A tyrosine on a strand of the target, a cupin type-2 domain-containing protein, marks the site where loops of a nanobody converge. Close by lie a loop proline and several glutamates.

Target sequence: MEPQFVLFDDIRAFDLAPGVSGRPLFGEGAMLNLIEFEPGATVPSHSHEHEQLGMVLRGMQALVVDGVAHELEPFEGYVLPGGVEHSAYCGPEGALVLDVFRPVREDYRERWQVLASA

Starting nanobody sequence: QVQLQESGGGLVQAGGSLRLSCAASGFTGTILIMGWYRQAPGKEREFVAAIYVKGRTLYADSVKGRFTISRDNAKNTVYLQMNSLKPEDTAVYYCAAFILQWGDLNNYWGQGTQVTVSS

Predicted starting complex, target first:
């Protein structure tokens, strides 16, 4: 894999959930996903085998784990081990969030490439 | 059945003050966000103020410094203290609550209370 240097604004967004979009950057062993939440948007409860790390860049995102909401303000971060069920929401200010997945979310690569290949 | 009961609206002269209250009932689980929105005739509903479960507050620019939101968790009640009221604050004010129960995240709205600011 060759080195890549990008401006995330140049990466095409794809929809993750209603009002939630991501701009992915795929590495070999891990990926970044820059996620934008419209005001009040949610991500339904789900789980995946991938370890998920992240940090809020703007606004507020909360993660719900085991029925408990964990509010995160800008520059606060999290680690979700693989297999942990979680959901997410933001407030009336929306949110900008950077997620890291290890290994790469191949489901996200496929969804993102389908829009490009049409 | 979740119910949001607003009170405190009315007619007030410009420069005056009002305090809105909204009590939430009929739910299990956690109120994550409580807040106020408003809608003037011919305009879309707009955000006014919110308070998060950890106590952080958020205000629309048009009301900063004049309005104060607060929350009494024991009573499941949110308050909006409105000072230095202007005619452009005239609107129906809606209480909103964002609630987690049984794994679901849902918004609930009150019926609205009229605030009229005369010059």
């Amino acid at each position: 894999m060759e080195p890549q240097f990008v401006l995330f604004d140049d990466i095409r967004a794809f929809d993750l959930a209603p009002g939630v979009s991501g701009r992915p950057l795929f590495g070999e062993g891990a990926m970044l996903n820059l996620i934008e939440f419209e005001p009040g948007a949610t991500v339904p409860s789900h789980s995946h085998e991938h370890e998920q790390l992240g940090m809020v860049l703007r606004g507020m995102q909360a993660l719900v784990v085991d029925g408990v909401a964990h509010e995160l303000e800008p520059f606060e971060g999290y680690v979700l081990p693989g297999g942990v069920e979680h959901s997410a929401y933001c407030g009336p200010e929306g949110a900008l969030v950077l997620d890291v997945f290890r290994p790469v979310r191949e489901d996200y690569r496929e969804r993102w490439q389908v829009l490009a290949s049409a | 059945q979740v119910q949001l009961q607003e009170s405190g609206g009315g007619l007030v002269q410009a420069g005056g003050s009002l305090r809105l209250s909204c009590a939430a009932s009929g739910f299990t689980g956690t109120i994550l966000i409580m807040g106020w929105y408003r809608q003037a005739p011919g305009k879309e509903r707009e955000f006014v103020a919110a308070i998060y479960v950890k106590g952080r507050t958020l205000y629309a620019d048009s009301v900063k410094g004049r309005f104060t939101i607060s929350r009494d968790n024991a009573k499941n009640t949110v308050y909006l203290q409105m000072n230095s009221l202007k005619p452009e604050d005239t609107a129906v004010y809606y209480c909103a609550a964002f609630i987690l129960q049984w794994g679901d995240l849902n918004n609930y709205w009150g019926q609205g209370t009229q605030v009229t600011v005369s010059s």

That tyrosine, Y89, meets the binder's CDR1 and CDR3 loops, while CDR2 lies across the target's M60, E71, G91, P92 and E93. Every structure and outcome here is computed, and none has been measured. Each mutant is made from the best design so far and compared with it.

## Mutant 1: R56->F

Q: The binder's R56, in CDR2, forms a salt bridge with the target's E93. What does R56->F do?

A: It is predicted to be severely damaging, and no reliable binding arrangement emerges. A bulky, nonpolar ring probably suits this acidic patch poorly.

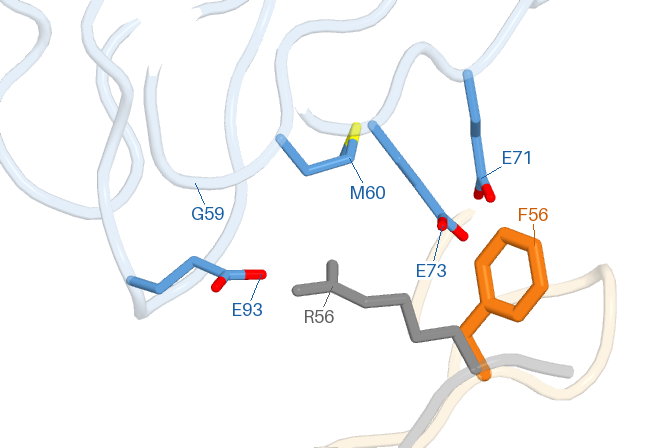
R56->F, laid onto the earlier design's pose near target M60, E71, E73 and E93, with the old side chain gray, the new one orange and target residues blue. The close-ups each come from a single predicted structure, whose polar contacts are dashed; the text follows the consensus of the predictions, so the two can differ.

## Mutant 2: Y52->F

Q: Y52 in CDR2 rests against the target's M60, E71, G91 and P92 and hydrogen-bonds to E93. How does Y52->F, which removes the hydroxyl, fare?

A: The edit is predicted to be damaging, and the binder's placement becomes uncertain. Since the ring remains, the hydroxyl and its bond to E93 are the likely loss.

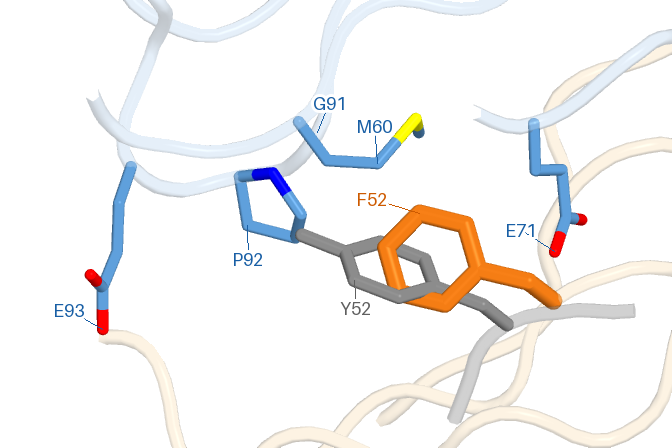
Y52->F among target M60, E71, G91, P92 and E93.

## Mutant 3: L100->F

Q: In CDR3, L100 touches the target's V64 and G67. What follows from L100->F?

A: This mutant is predicted to be highly damaging. With no dependable model of the complex, we can only infer that the larger, rigid ring does not fit here.

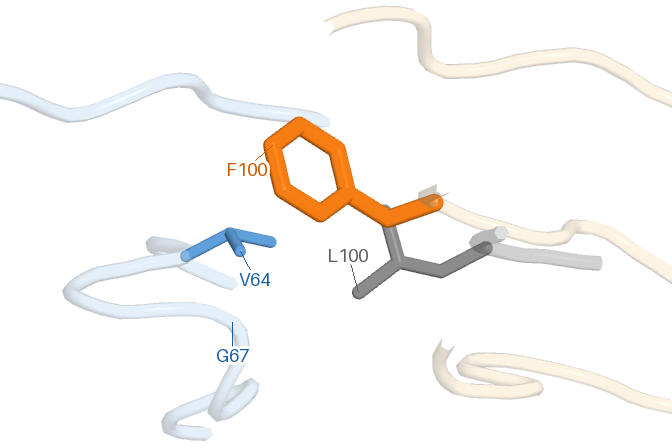
L100->F beside target V64 and G67.

## Mutant 4: F98->L

Q: F98, also in CDR3, lies against the target's T42 and Y89. What should we expect of F98->L?

A: It is predicted to be strongly advantageous and is carried forward. L98 keeps the contact with Y89 but leaves T42, and the binder's V53 stops leaning on the target's E71. A smaller, more flexible hydrophobic side chain may let CDR3 settle more comfortably around the tyrosine.

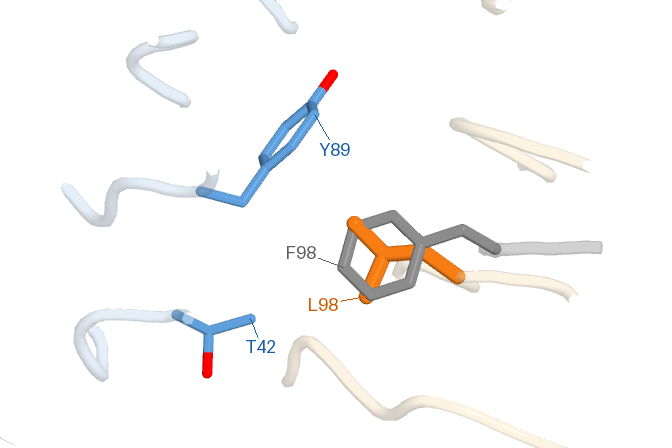
F98->L with target T42 and Y89.

## Mutant 5: L58->W

Q: L58 in CDR2 covers the target's P92 and E93. With L98 now in place, how does L58->W do?

A: Tryptophan is predicted to be severely damaging, leaving no convincing pose. Its double ring is probably too large to sit against this target loop.

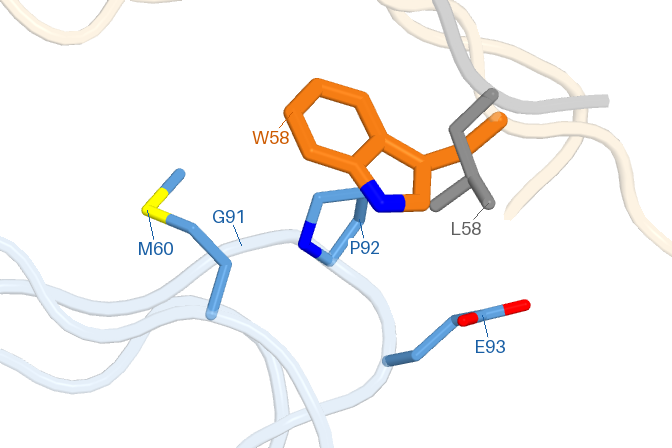
L58->W near target M60, G91, P92 and E93.

## Mutant 6: L58->A

Q: What about L58->A, which shortens the same side chain over the target's P92 and E93?

A: This is predicted to be damaging. A58 makes no lasting contact, and the binder's Y52 and R56 lose their polar links to E93, although its K54 gains a hydrogen bond to the target's A69 backbone. Leucine seems to fill the space and help hold E93 toward its partners.

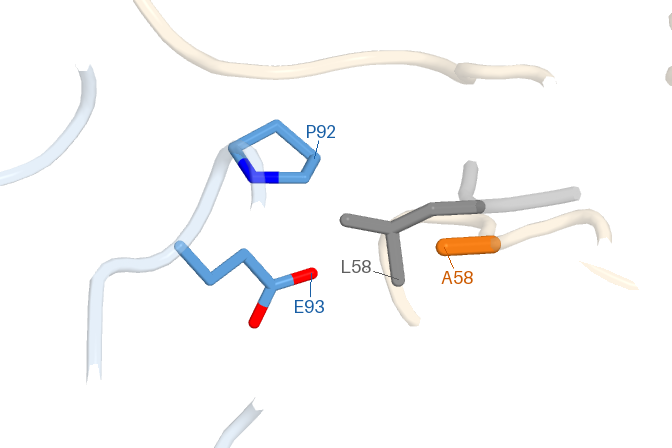
L58->A facing target P92 and E93.

## Mutant 7: L100->D

Q: L100->D puts a charge where the binder's leucine meets the target's V64 and G67. What happens?

A: Aspartate is predicted to be tolerated, with no clear change, so L100 stays. D100 only grazes V64, while the binder's L98 reaches the target's T42 and its L105 reaches S87. These contacts may compensate, and position 100 appears to accept lost packing more readily than added bulk.

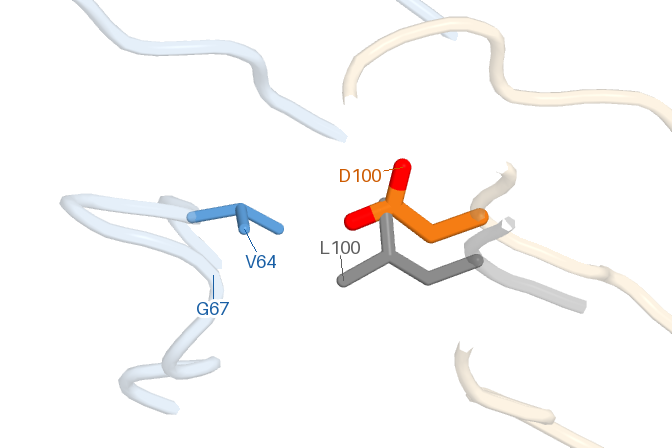
L100->D next to target V64 and G67.

## Mutant 8: Y52->N

Q: The binder's Y52 spans the target's M60, E71, G91 and P92 and bonds to E93. Where does Y52->N, a small polar replacement, lead?

A: It is predicted to be highly damaging, and the binder cannot be placed with confidence. Asparagine can form hydrogen bonds, but presumably lacks both the reach of the hydroxyl and the broad surface of the ring.

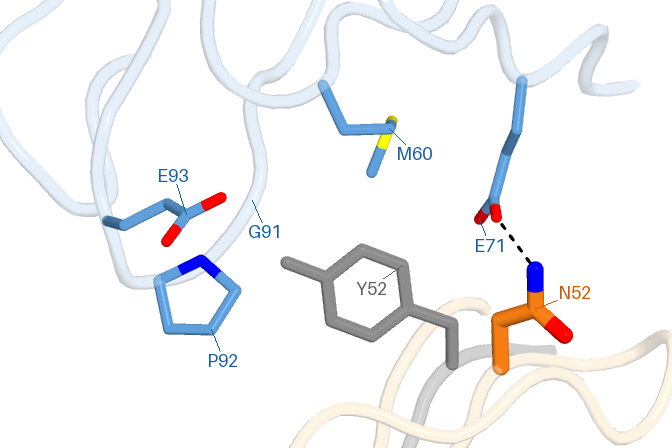
Y52->N amid target M60, E71, G91, P92 and E93.

## Mutant 9: L98->I

Q: L98 in CDR3 sits against the target's Y89. How does L98->I, an exchange of isomers, compare?

A: The exchange is predicted to be damaging. I98 touches Y89 and the target's G40, the binder's V53 regains its packing with E71, and its L105 adds the target's V64 and S87. These gains do not explain the result, though isoleucine's branch next to the backbone may constrain the loop.

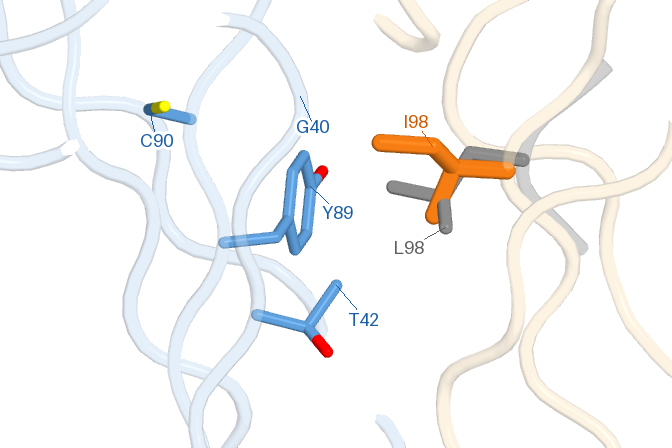
L98->I with target G40, T42, Y89 and C90.

## Mutant 10: L32->P

Q: From CDR1, L32 also presses on the target's Y89. What is the effect of L32->P?

A: Proline is predicted to be severely damaging, and no trustworthy complex results. It has a shorter reach and restricts the backbone, so it may both uncover Y89 and distort CDR1.

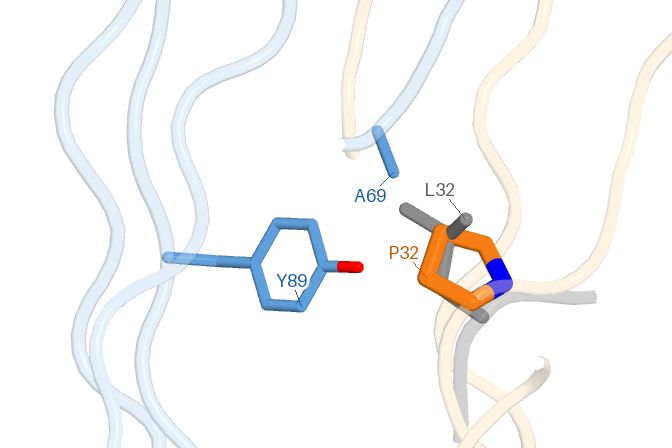
L32->P near target A69 and Y89.

## Mutant 11: V53->L

Q: V53 in CDR2 makes a backbone hydrogen bond to the target's E71. What comes of V53->L?

A: The edit is predicted to be advantageous and joins L98 in the best design so far. L53 makes the same backbone bond, so the contacts offer no explanation. Leucine may simply suit the shape of this turn better.

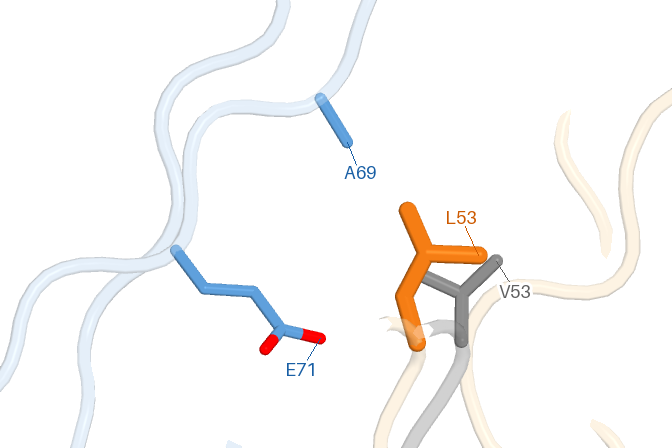
V53->L beside target A69 and E71.

## Mutant 12: K54->S

Q: The binder's neighbouring K54 now lies against the target's E71 and bonds to it through the backbone. How does K54->S fare?

A: Serine is predicted to be advantageous, and it is kept along with L53 and L98. S54 retains the backbone bond and adds a side-chain hydrogen bond to E71. A short hydroxyl group probably engages this glutamate better than a long, mobile lysine, which forms no salt bridge despite its charge.

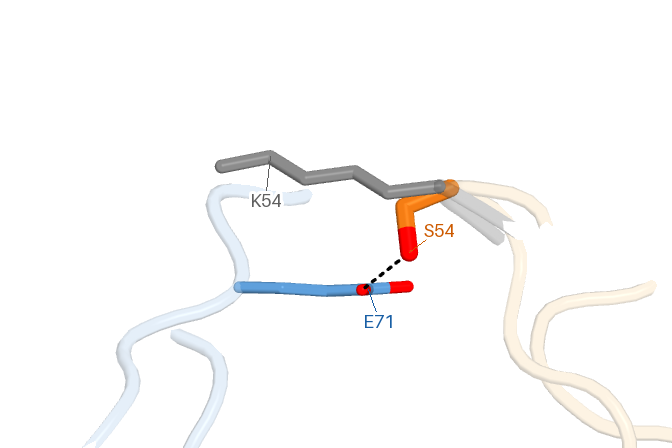
K54->S with target E71.

## Mutant 13: I33->L

Q: I33 in CDR1 is another partner of the target's Y89. What does I33->L bring?

A: It is predicted to be damaging. L33 leaves Y89 and merely brushes the target's C90, G91 and P92, while the binder's Y52 loses its contact with P92. Isoleucine's branching appears to direct its bulk toward the target's tyrosine.

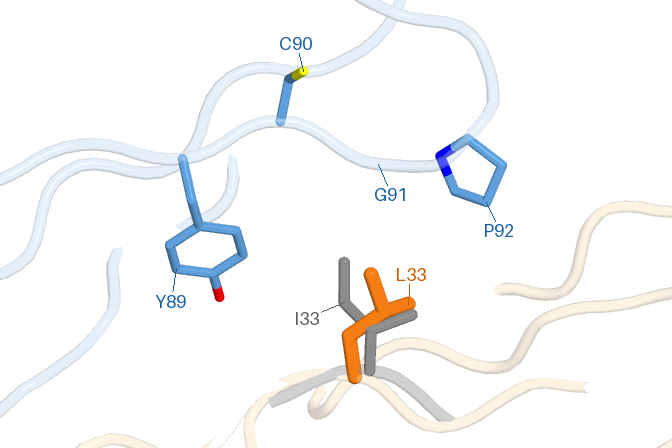
I33->L alongside target Y89, C90, G91 and P92.

## Mutant 14: L58->A

Q: The binder's L58 still covers the target's P92 and E93. How does L58->A behave now that CDR2 carries L53 and S54?

A: Once again, alanine is predicted to be damaging. A58 has no stable hold on the target, and the binder's Y52 loses its hydrogen bond to E93. The repetition supports the idea that leucine steadies this part of the interface.

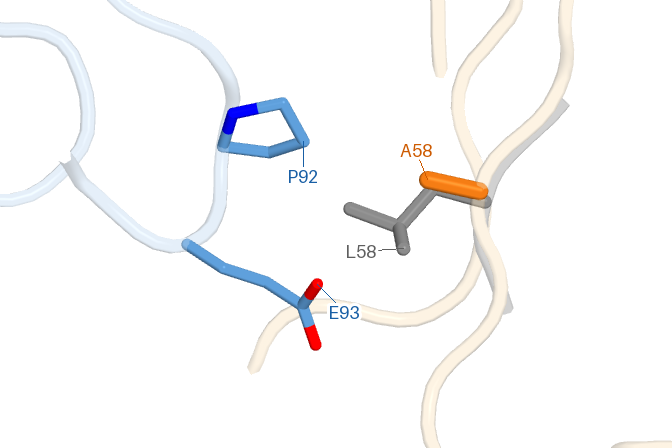
L58->A near target P92 and E93.

## Mutant 15: R56->N

Q: The binder's R56 now rests on the target's E73 and forms salt bridges with E73 and E93. What should R56->N do?

A: The edit is predicted to be tolerated, leaving the design about level, and R56 stays. N56 only skims E73, and the binder's Y52 loses its bond to E93. The salt bridges thus seem dispensable here, suggesting that phenylalanine's problem is its bulk or nonpolar character. The Y52 hydroxyl, too, may offer more than that particular bond.

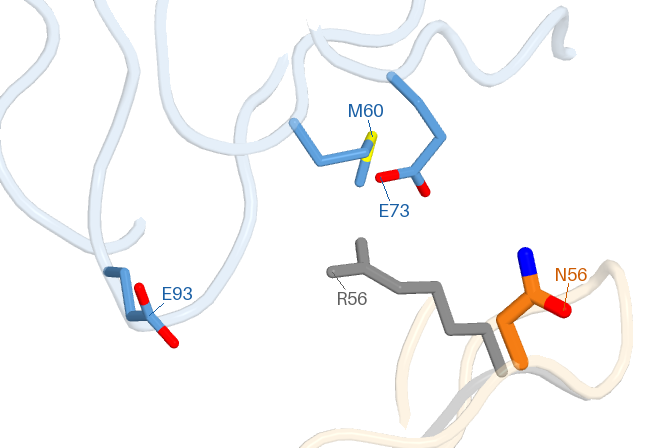
R56->N with target M60, E73 and E93.

## Mutant 16: A50->W

Q: A50 in CDR2 touches the target's P92. What is the result of A50->W?

A: This mutant is predicted to be highly damaging, with no credible pose. The binder's F47, Y52 and L58 already surround P92, so there is probably no room for tryptophan.

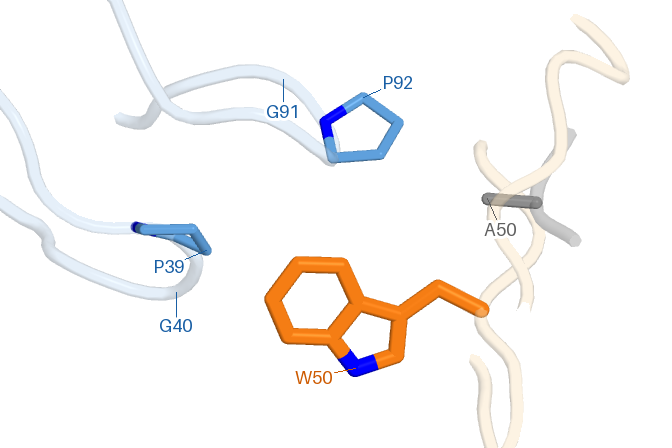
A50->W near target P39, G40, G91 and P92.

## What the target wants

The best design overall is mutant 12, which carries V53->L/K54->S/F98->L. Relative to the start, this combination is predicted to be strongly advantageous, and its interface is modelled with confidence.

Final sequence: QVQLQESGGGLVQAGGSLRLSCAASGFTGTILIMGWYRQAPGKEREFVAAIYLSGRTLYADSVKGRFTISRDNAKNTVYLQMNSLKPEDTAVYYCAALILQWGDLNNYWGQGTQVTVSS

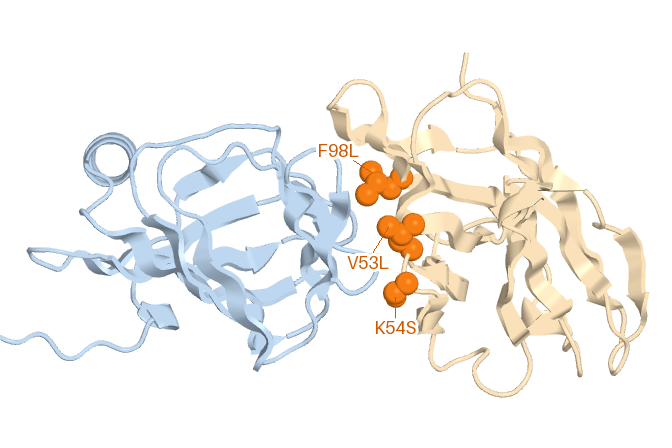
The whole final complex, with the target pale blue, the binder pale orange and the side chains of V53->L/K54->S/F98->L as orange spheres.

Around the target's Y89, the predictions favor aliphatic side chains of particular shapes: leucine at binder positions 32 and 98 and isoleucine at 33, joined by the untested L105. Around the target's P92 and E93, they favor a small residue at binder position 50, a tyrosine with its hydroxyl at 52 and a medium-sized leucine at 58. At the target's E71, they favor backbone hydrogen bonds from CDR2, with leucine at 53 and serine's short hydroxyl at 54.

Binder positions 56 and 100 are more forgiving, accepting asparagine and aspartate respectively. The predictions argue against aromatic bulk at 50, 56, 58, 98 and 100, proline at 32, shortening 52 or 58, and treating leucine and isoleucine as interchangeable beside the target's Y89.